The target is the bacterial L-rhamnose operon regulatory protein RhaS.

Target sequence: MWLRENYRETLQVDKLAGTLNMAPSTLYKYFKKITTLSPLQYQKRLRLDEAQRLMLVEDCDVTEAALMVGYESANQFGREYKRLFGEPPRKNVVNIKTGRQ

Starting nanobody, numbered sequentially along the chain: QWQLVESGGGLVQAGGSLRLSCTASGRTISDYYLGWYRQTAGNEREWVAHITPDLKARYADSVKGRFTISRDNAKNTVYLQMNSLKPEDTAVYYCAADNVRRGRRGSGTMSISWGQGTPVTVSS

In silico complex, binder last:
């Protein structure tokens, strides 16, 4: 819950661990066990999922979506998006929209 | 190369208003995406709003209905009108500009230039 609501911010593992009164290494271990992802990998997943939603639902262009979810490099956004969804952002959105016909 | 200078920050009571300004030099703003971000200590910068060259504005859910972004191309300036301010709006506010003109590469290329920031404190 908290992580989904804070996906635009850098995950502050030390801060979260302090709030939960546990060592950062312990938090990493439990987080990875539960989600199968590191906290940073999970944050990246959330950013990319939201960027896709923005482009599909809110009619954002690729630049707008990247800005809104906290990327400072569109090249990095494009590479990470492709890694997660299998295709570049623009192509993926077009294919999804046309596949719904 | 952009030079971006923010102004208009300060201390204001909850419910009050401020207008932030960001004046650009080195390039004209007309064909570029412009935006405002904010940052609290220990956190990553948070997107607040942006405005496209076509004057389309978008806002974070936390500020919708209270903040308005605008641009004045003749003055080479972007504004953030902040109304109904809350203590949660306390942050350093940064002006941002994409260095890549819209229309040259509509996707896949982006490089952000930042101002130095203007602090905003909203007291309860």

All structures and outcomes here are computed predictions, and none has been tested experimentally.

## Variant 1: R58L/D98E

The binder's Arg58, in CDR2, forms a salt bridge with target Glu64, hydrogen bonds to the target backbone at Glu58 and Asp59, and lies against Cys60 and Met68. Asp98, in CDR3, only grazes target Thr63. With R58L/D98E in place, the binder is predicted to fall far short of the starting design, which remains the parent sequence. No reliable pose emerges. Leucine cannot make arginine's polar contacts, a likely cause, though D98E may contribute.

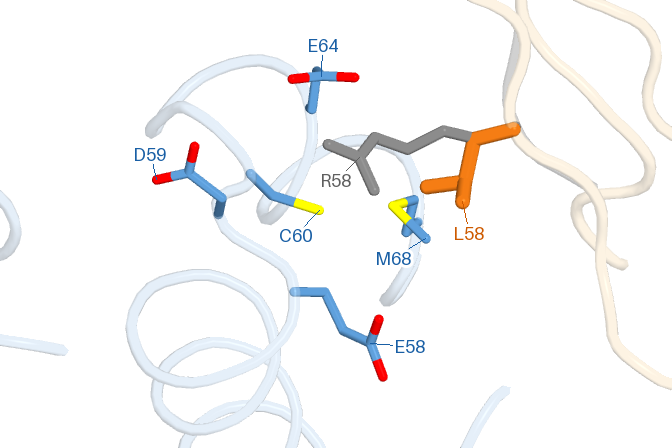
R58L laid onto the parent's pose, with the old side chain gray, the new one orange, and target Glu58, Asp59, Cys60, Glu64 and Met68 blue. Throughout, dashed lines are the polar contacts of just the one model drawn; the text follows the consensus of the predictions, so the two can differ.

## Variant 2: H50Y/M110F

His50, in CDR2, hydrogen bonds to target Glu64 and rests on Met68, while Met110, in CDR3, covers target Ala66, Leu67 and Glu72 through Ala74. The predicted outcome of H50Y/M110F is a large loss of binding. The binder's placement is uncertain, and either larger side chain could be responsible.

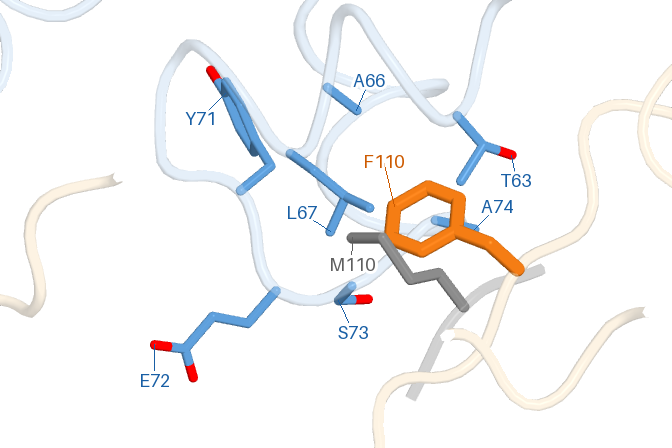
M110F beside target Ala66, Leu67 and Tyr71 through Ala74.

## Variant 3: Y33V

Tyr33, in CDR1, hydrogen bonds to target Asp61 and leans on Thr63 and Glu64 of the adjoining helix. If the binder undergoes Y33V, the complex is expected to form far less readily. There is no dependable pose, but valine lacks the hydroxyl and is probably too short to cover the surface that the ring does.

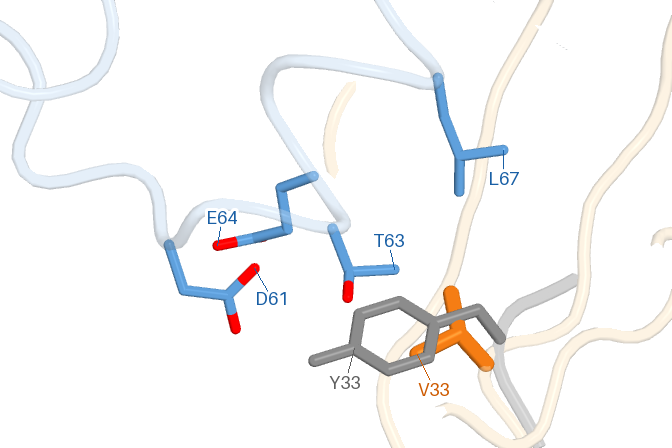
Y33V with target Asp61, Thr63, Glu64 and Leu67.

## Variant 4: T52H/D98Y

Thr52, in CDR2, sits against target Glu64, and the binder's Asp98 just reaches target Thr63. With T52H/D98Y in place, the binder is predicted to underperform the parent sequence. The new contacts cannot be assigned, although either ring might crowd the target helix.

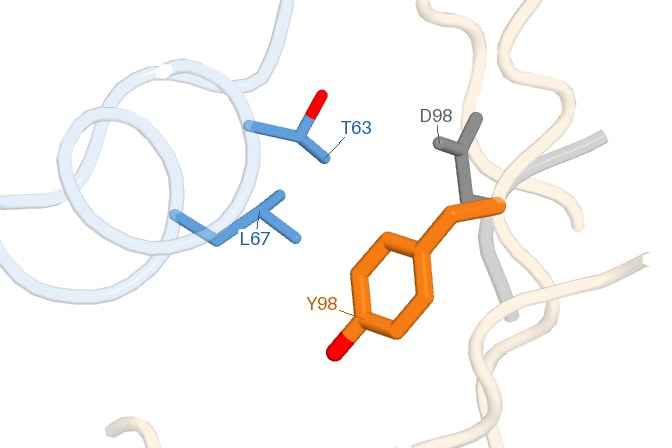
D98Y near target Thr63 and Leu67.

## Variant 5: R58K/G106N/S111F

The binder's Arg58 links target Glu64 with the loop at Glu58 and Asp59, whereas Gly106 and Ser111, in CDR3, have no lasting contacts. The computed outcome of R58K/G106N/S111F is a loss of binding, with no clear pose. Lysine keeps the charge but may not reproduce arginine's spread of hydrogen bonds. The CDR3 replacements could also matter.

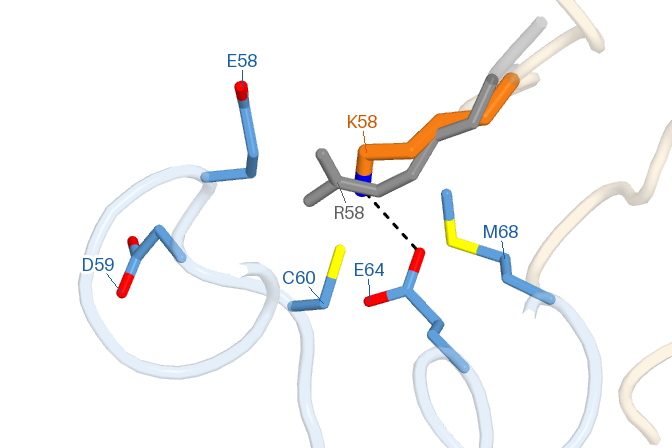
R58K among target Glu58, Asp59, Cys60, Glu64 and Met68.

## Variant 6: Y33H/I112Y

The binder's Tyr33 hydrogen bonds to target Asp61, and Ile112, in CDR3, meets target Leu67. After Y33H/I112Y, the complex is predicted to form much less readily. Its geometry is unresolved. Histidine may fail to reach Asp61, tyrosine may be too bulky beside Leu67, or both.

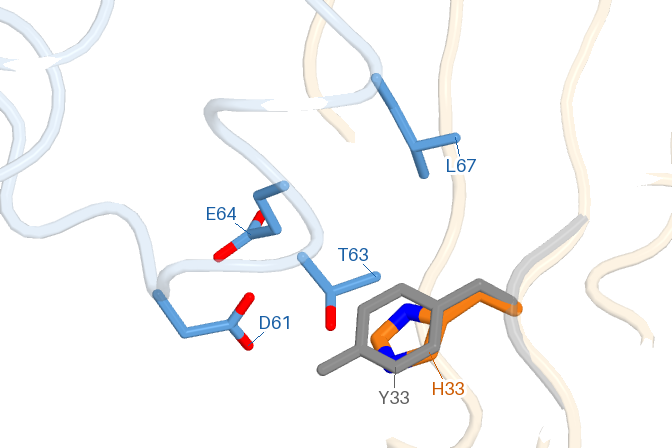
Y33H laid onto the parent's pose, with target Asp61, Thr63, Glu64 and Leu67.

## Variant 7: S107W

Ser107, in CDR3, brushes target Arg90. With S107W in place, the binder roughly matches the parent sequence in the predictions, and the replacement is not kept. Tryptophan lies against target Gly78, Pro88 and Pro89, and the contacts do not explain why this added surface brings no benefit.

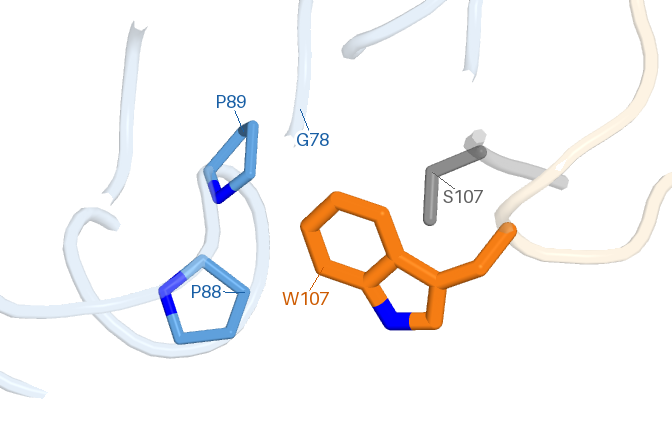
S107W by target Gly78, Pro88 and Pro89, with the old binder laid onto the new pose.

## Variant 8: M110F/S111K

The binder's Met110 spans target Ala66 and Leu67 and the loop from Glu72 to Ala74, while its neighbour Ser111 has no steady partner. The predicted outcome of M110F/S111K is a gain in binding, and this becomes the parent sequence.

Phe110 keeps methionine's contacts, adds target Thr63 and Tyr71, and makes a backbone hydrogen bond with target Ala74. Lys111 only skims target Glu72. A rigid ring probably fills the space between helix and loop better, though lysine's charge may also help near this acidic surface.

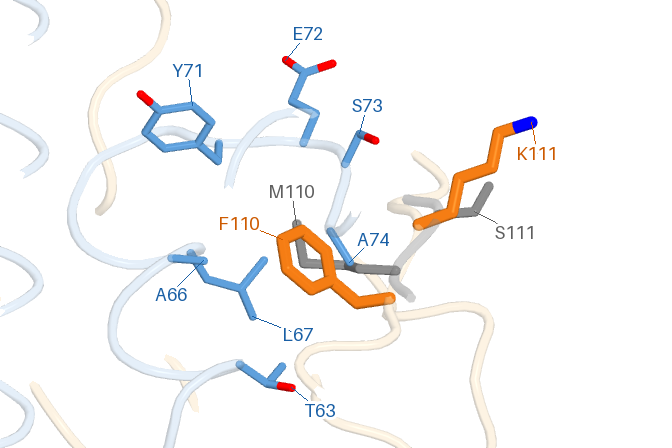
M110F/S111K with target Thr63, Ala66, Leu67 and Tyr71 through Ala74.

## Variant 9: H50Y

The binder's His50 lies against target Glu64 and Met68, hydrogen bonding to the former. If the binder undergoes H50Y alone, the complex is expected to form far less readily. No trustworthy pose results, and tyrosine is plausibly too long to preserve that bond. This suggests that H50Y was enough to cause the loss in variant 2, masking a useful or harmless M110F.

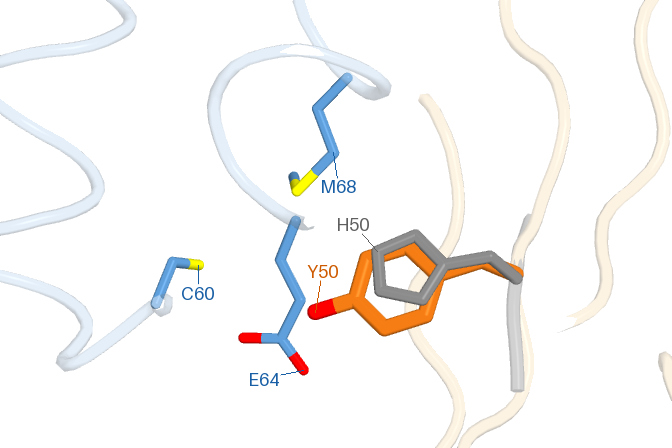
H50Y beside target Cys60, Glu64 and Met68.

## Variant 10: H50R

The same histidine, facing target Glu64 and Met68, now becomes arginine. With H50R in place, the binder is predicted to underperform the parent sequence by a wide margin, and it cannot be placed reliably. A positive charge would seem to suit Glu64, so size and hydrogen bond geometry probably matter more here.

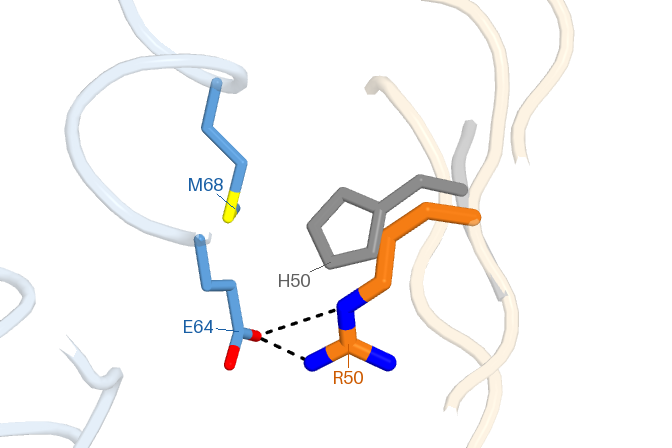
H50R with target Glu64 and Met68.

## Variant 11: I112T

The binder's Ile112 now touches target Leu67 and Glu72. The modelled outcome of I112T is a gain in binding, and it joins the parent sequence. Thr112 gives up those contacts for a main-chain hydrogen bond with the backbone of Glu72, while the binder's Asp98 settles against Leu67. Because the bond does not use threonine's hydroxyl, the benefit may come from a small shift in CDR3.

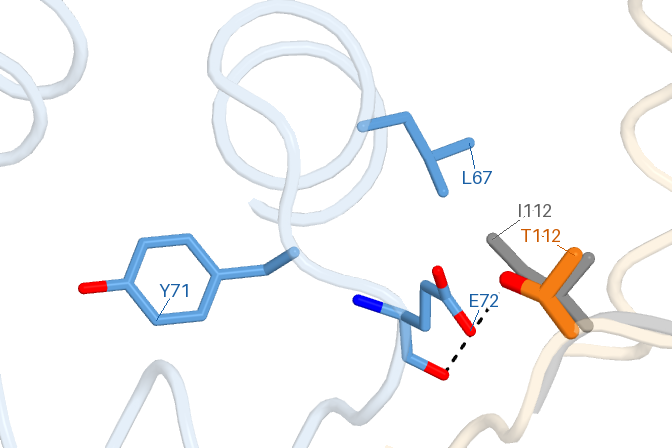
I112T near target Leu67, Tyr71 and Glu72.

## Variant 12: H50Y/T52K/K111D

The binder's His50 and Thr52 both contact target Glu64, and its Lys111 lightly touches target Glu72. After H50Y/T52K/K111D, the complex is predicted to form much less readily. The pose is undetermined. H50Y could account for the loss, so little can be learned about its companions.

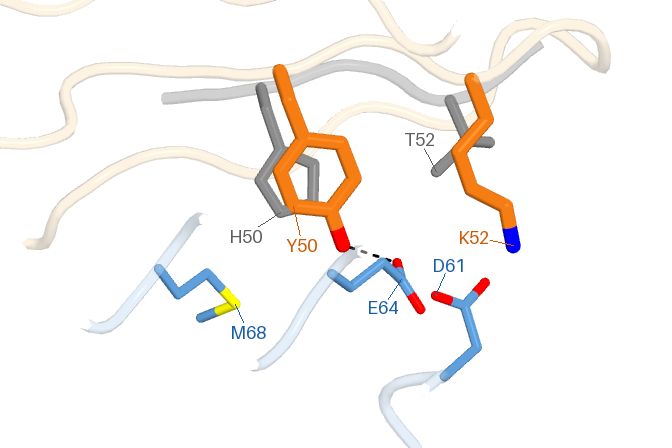
H50Y/T52K with target Asp61, Glu64 and Met68.

## Variant 13: H50Y/T112R

The binder's His50 hydrogen bonds to target Glu64, and its Thr112 pairs with the target backbone at Glu72. With H50Y/T112R in place, the binder is computed to trail far behind the parent sequence. No convincing pose appears, and the likely cost of H50Y hides any effect of the arginine.

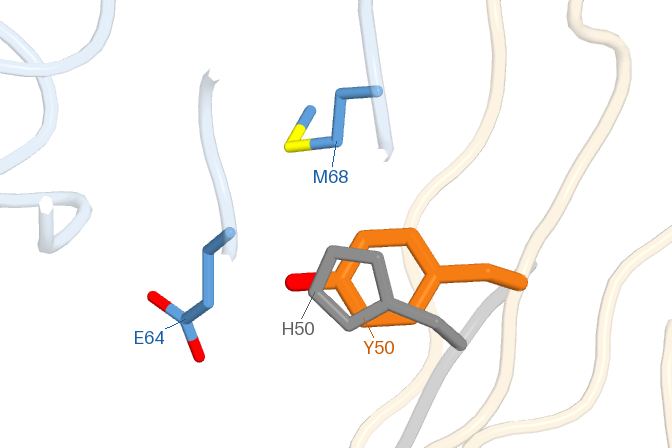
H50Y facing target Glu64 and Met68.

## Variant 14: Y33H/G108M/T112L

The binder's Tyr33 and Thr112 hydrogen bond to target Asp61 and Glu72 respectively, and Gly108, in CDR3, grazes target Ala74. The predicted outcome of Y33H/G108M/T112L is a large loss of binding. The new contacts are unknown. Removing Tyr33 is the leading suspect, as in variants 3 and 6, though losing glycine could also restrict CDR3.

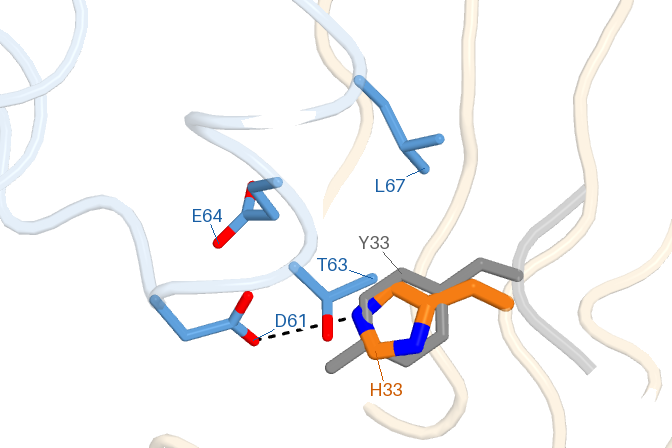
Y33H beside target Asp61, Thr63, Glu64 and Leu67.

## Variant 15: H50Y/D98F/G108F

In the binder, His50 meets target Glu64 and Met68, Asp98 rests on target Leu67, and Gly108 skirts target Ala74. If it undergoes H50Y/D98F/G108F, the complex is expected to form far less readily. With no settled pose and H50Y again a sufficient explanation, neither phenylalanine can be judged.

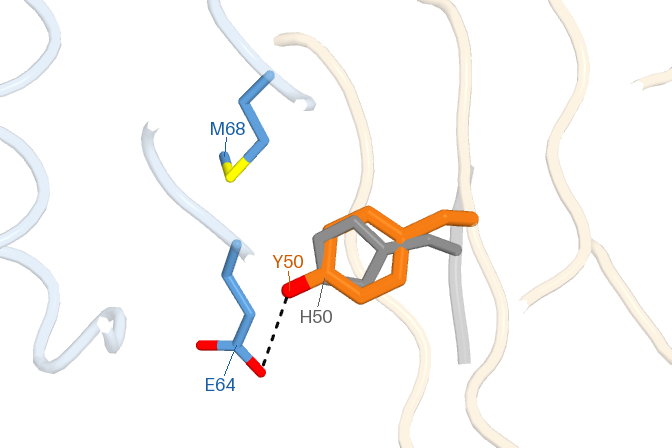
H50Y near target Glu64 and Met68.

## Variant 16: H50Y

The binder's His50, still against target Glu64 and Met68, is replaced alone in the parent sequence that carries Thr112. With H50Y in place, the binder is predicted to underperform that parent severely. The pose is again uncertain, and the change in CDR3 apparently does nothing to accommodate tyrosine in CDR2.

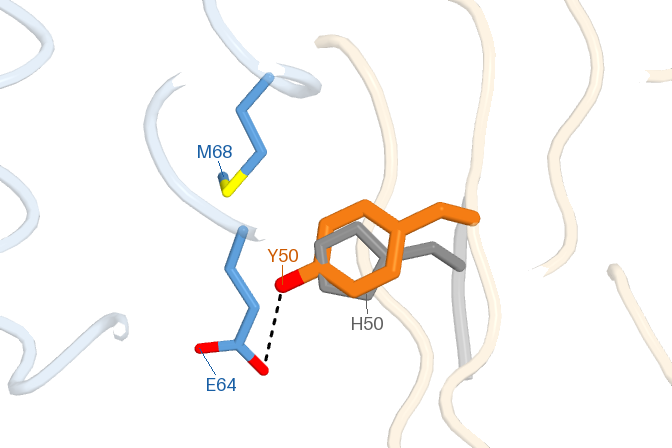
H50Y alongside target Glu64 and Met68.

## Variant 17: D98E/F110M

The binder's Asp98 touches target Leu67, and its Phe110 covers target Thr63, Ala66, Leu67 and Glu72 through Ala74, with a backbone hydrogen bond to Ala74. The computed outcome of D98E/F110M is a loss of binding. Glu98 keeps Leu67, reaches target Ser73 and hydrogen bonds to the Ala74 backbone, but Met110 only brushes target Ser73, Ala74 and Asn75. Losing the ring's packing probably outweighs what glutamate adds.

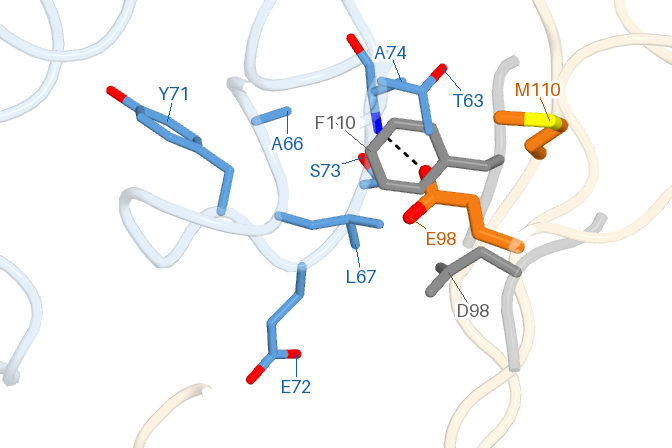
D98E/F110M with target Thr63, Ala66, Leu67 and Tyr71 through Ala74.

## Variant 18: K56S/T109A

Lys56, in CDR2, forms a salt bridge with target Glu64, while Thr109, in CDR3, makes glancing contact with target Ala74 and Asn75. After K56S/T109A, the complex is predicted to form less readily. Ser56 hardly reaches Glu64, whereas Ala109 keeps threonine's light contacts, so the missing salt bridge is the likelier cause.

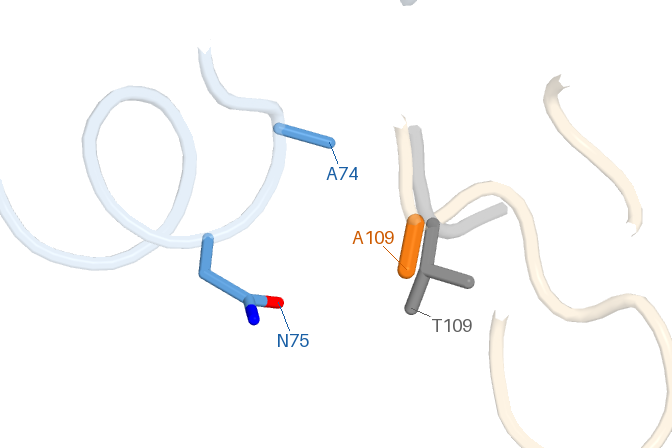
T109A beside target Ala74 and Asn75.

## Variant 19: D98I/G106E/T112I

In CDR3, Asp98 lies on target Leu67, Gly106 has no steady contact, and Thr112 bonds to the backbone of target Glu72. With D98I/G106E/T112I in place, the binder is predicted to outperform the parent sequence, and all three are kept.

Ile98 gives Leu67 a nonpolar partner. Glu106 rests on target Pro88 and makes a backbone hydrogen bond with target Arg90, and Ile112 trades threonine's bond for packing against Glu72. Elsewhere, the binder's framework Arg45 gains a salt bridge with Glu72, and its Thr52 leaves target Glu64. Since threonine at 112 helped on its own, the gain plausibly comes from position 98 or 106, but neither is isolated.

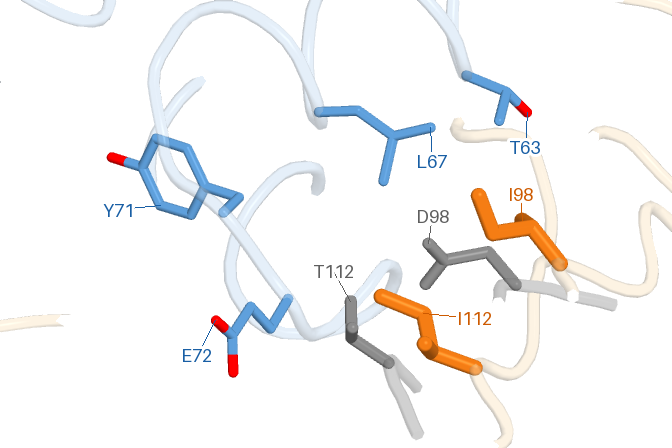
D98I/T112I with target Thr63, Leu67, Tyr71 and Glu72.

## The resulting design

Variant 19 is the best overall and is predicted to bind far better than the starting design. It differs from the start by D98I/G106E/M110F/S111K, with position 112 back at isoleucine.

Final sequence: QWQLVESGGGLVQAGGSLRLSCTASGRTISDYYLGWYRQTAGNEREWVAHITPDLKARYADSVKGRFTISRDNAKNTVYLQMNSLKPEDTAVYYCAAINVRRGRRESGTFKISWGQGTPVTVSS

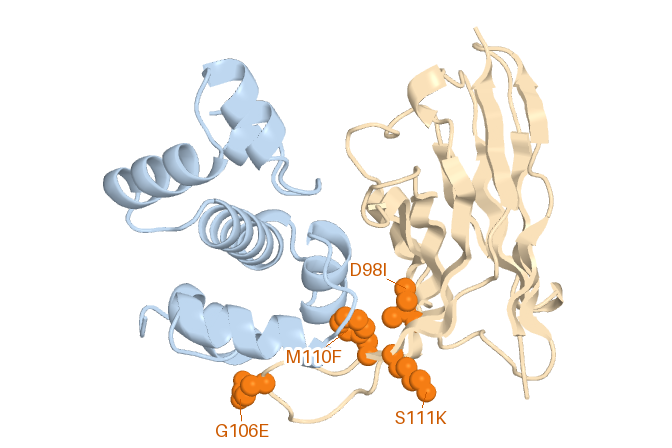
The whole final complex, with the target pale blue, the binder pale orange, and side chains that differ from the start as orange spheres.

## What RhaS wants from a binder

The predictions favor precise polar partners for the target's acidic stretch from Glu58 to Glu64. The binder's Tyr33 supplies a ring and a hydrogen bond for target Asp61, while its His50, Lys56 and Arg58 converge on target Glu64. His50 and Arg58 also join framework Trp47 around target Met68. Every variant that replaces Tyr33 or His50 suffers a large predicted loss, and single replacements show this at both positions. The case for keeping Lys56 and Arg58 rests on their contacts and on combined replacements.

Around target Ala66, Leu67 and the loop leading to Ala74, the predictions favor nonpolar CDR3 side chains, with an aromatic ring at 110 and, less certainly, isoleucine at 98. The binder's Val100 covers target Thr63 nearby. Position 112 accepts threonine or isoleucine, both beta-branched, while other residues there appear only alongside replacements of Tyr33 or His50. The best design also holds target Pro88 and Arg90 through Glu106, target Glu72 through framework Arg45 and Trp114, and target Arg47 through framework Glu44, though none of these contacts is tested separately.

The predictions argue most strongly against shrinking the binder's Tyr33 or putting a longer side chain at 50, even one of complementary charge. They also discourage giving up the salt bridges to target Glu64, and they show no reward for simply adding bulk at binder position 107.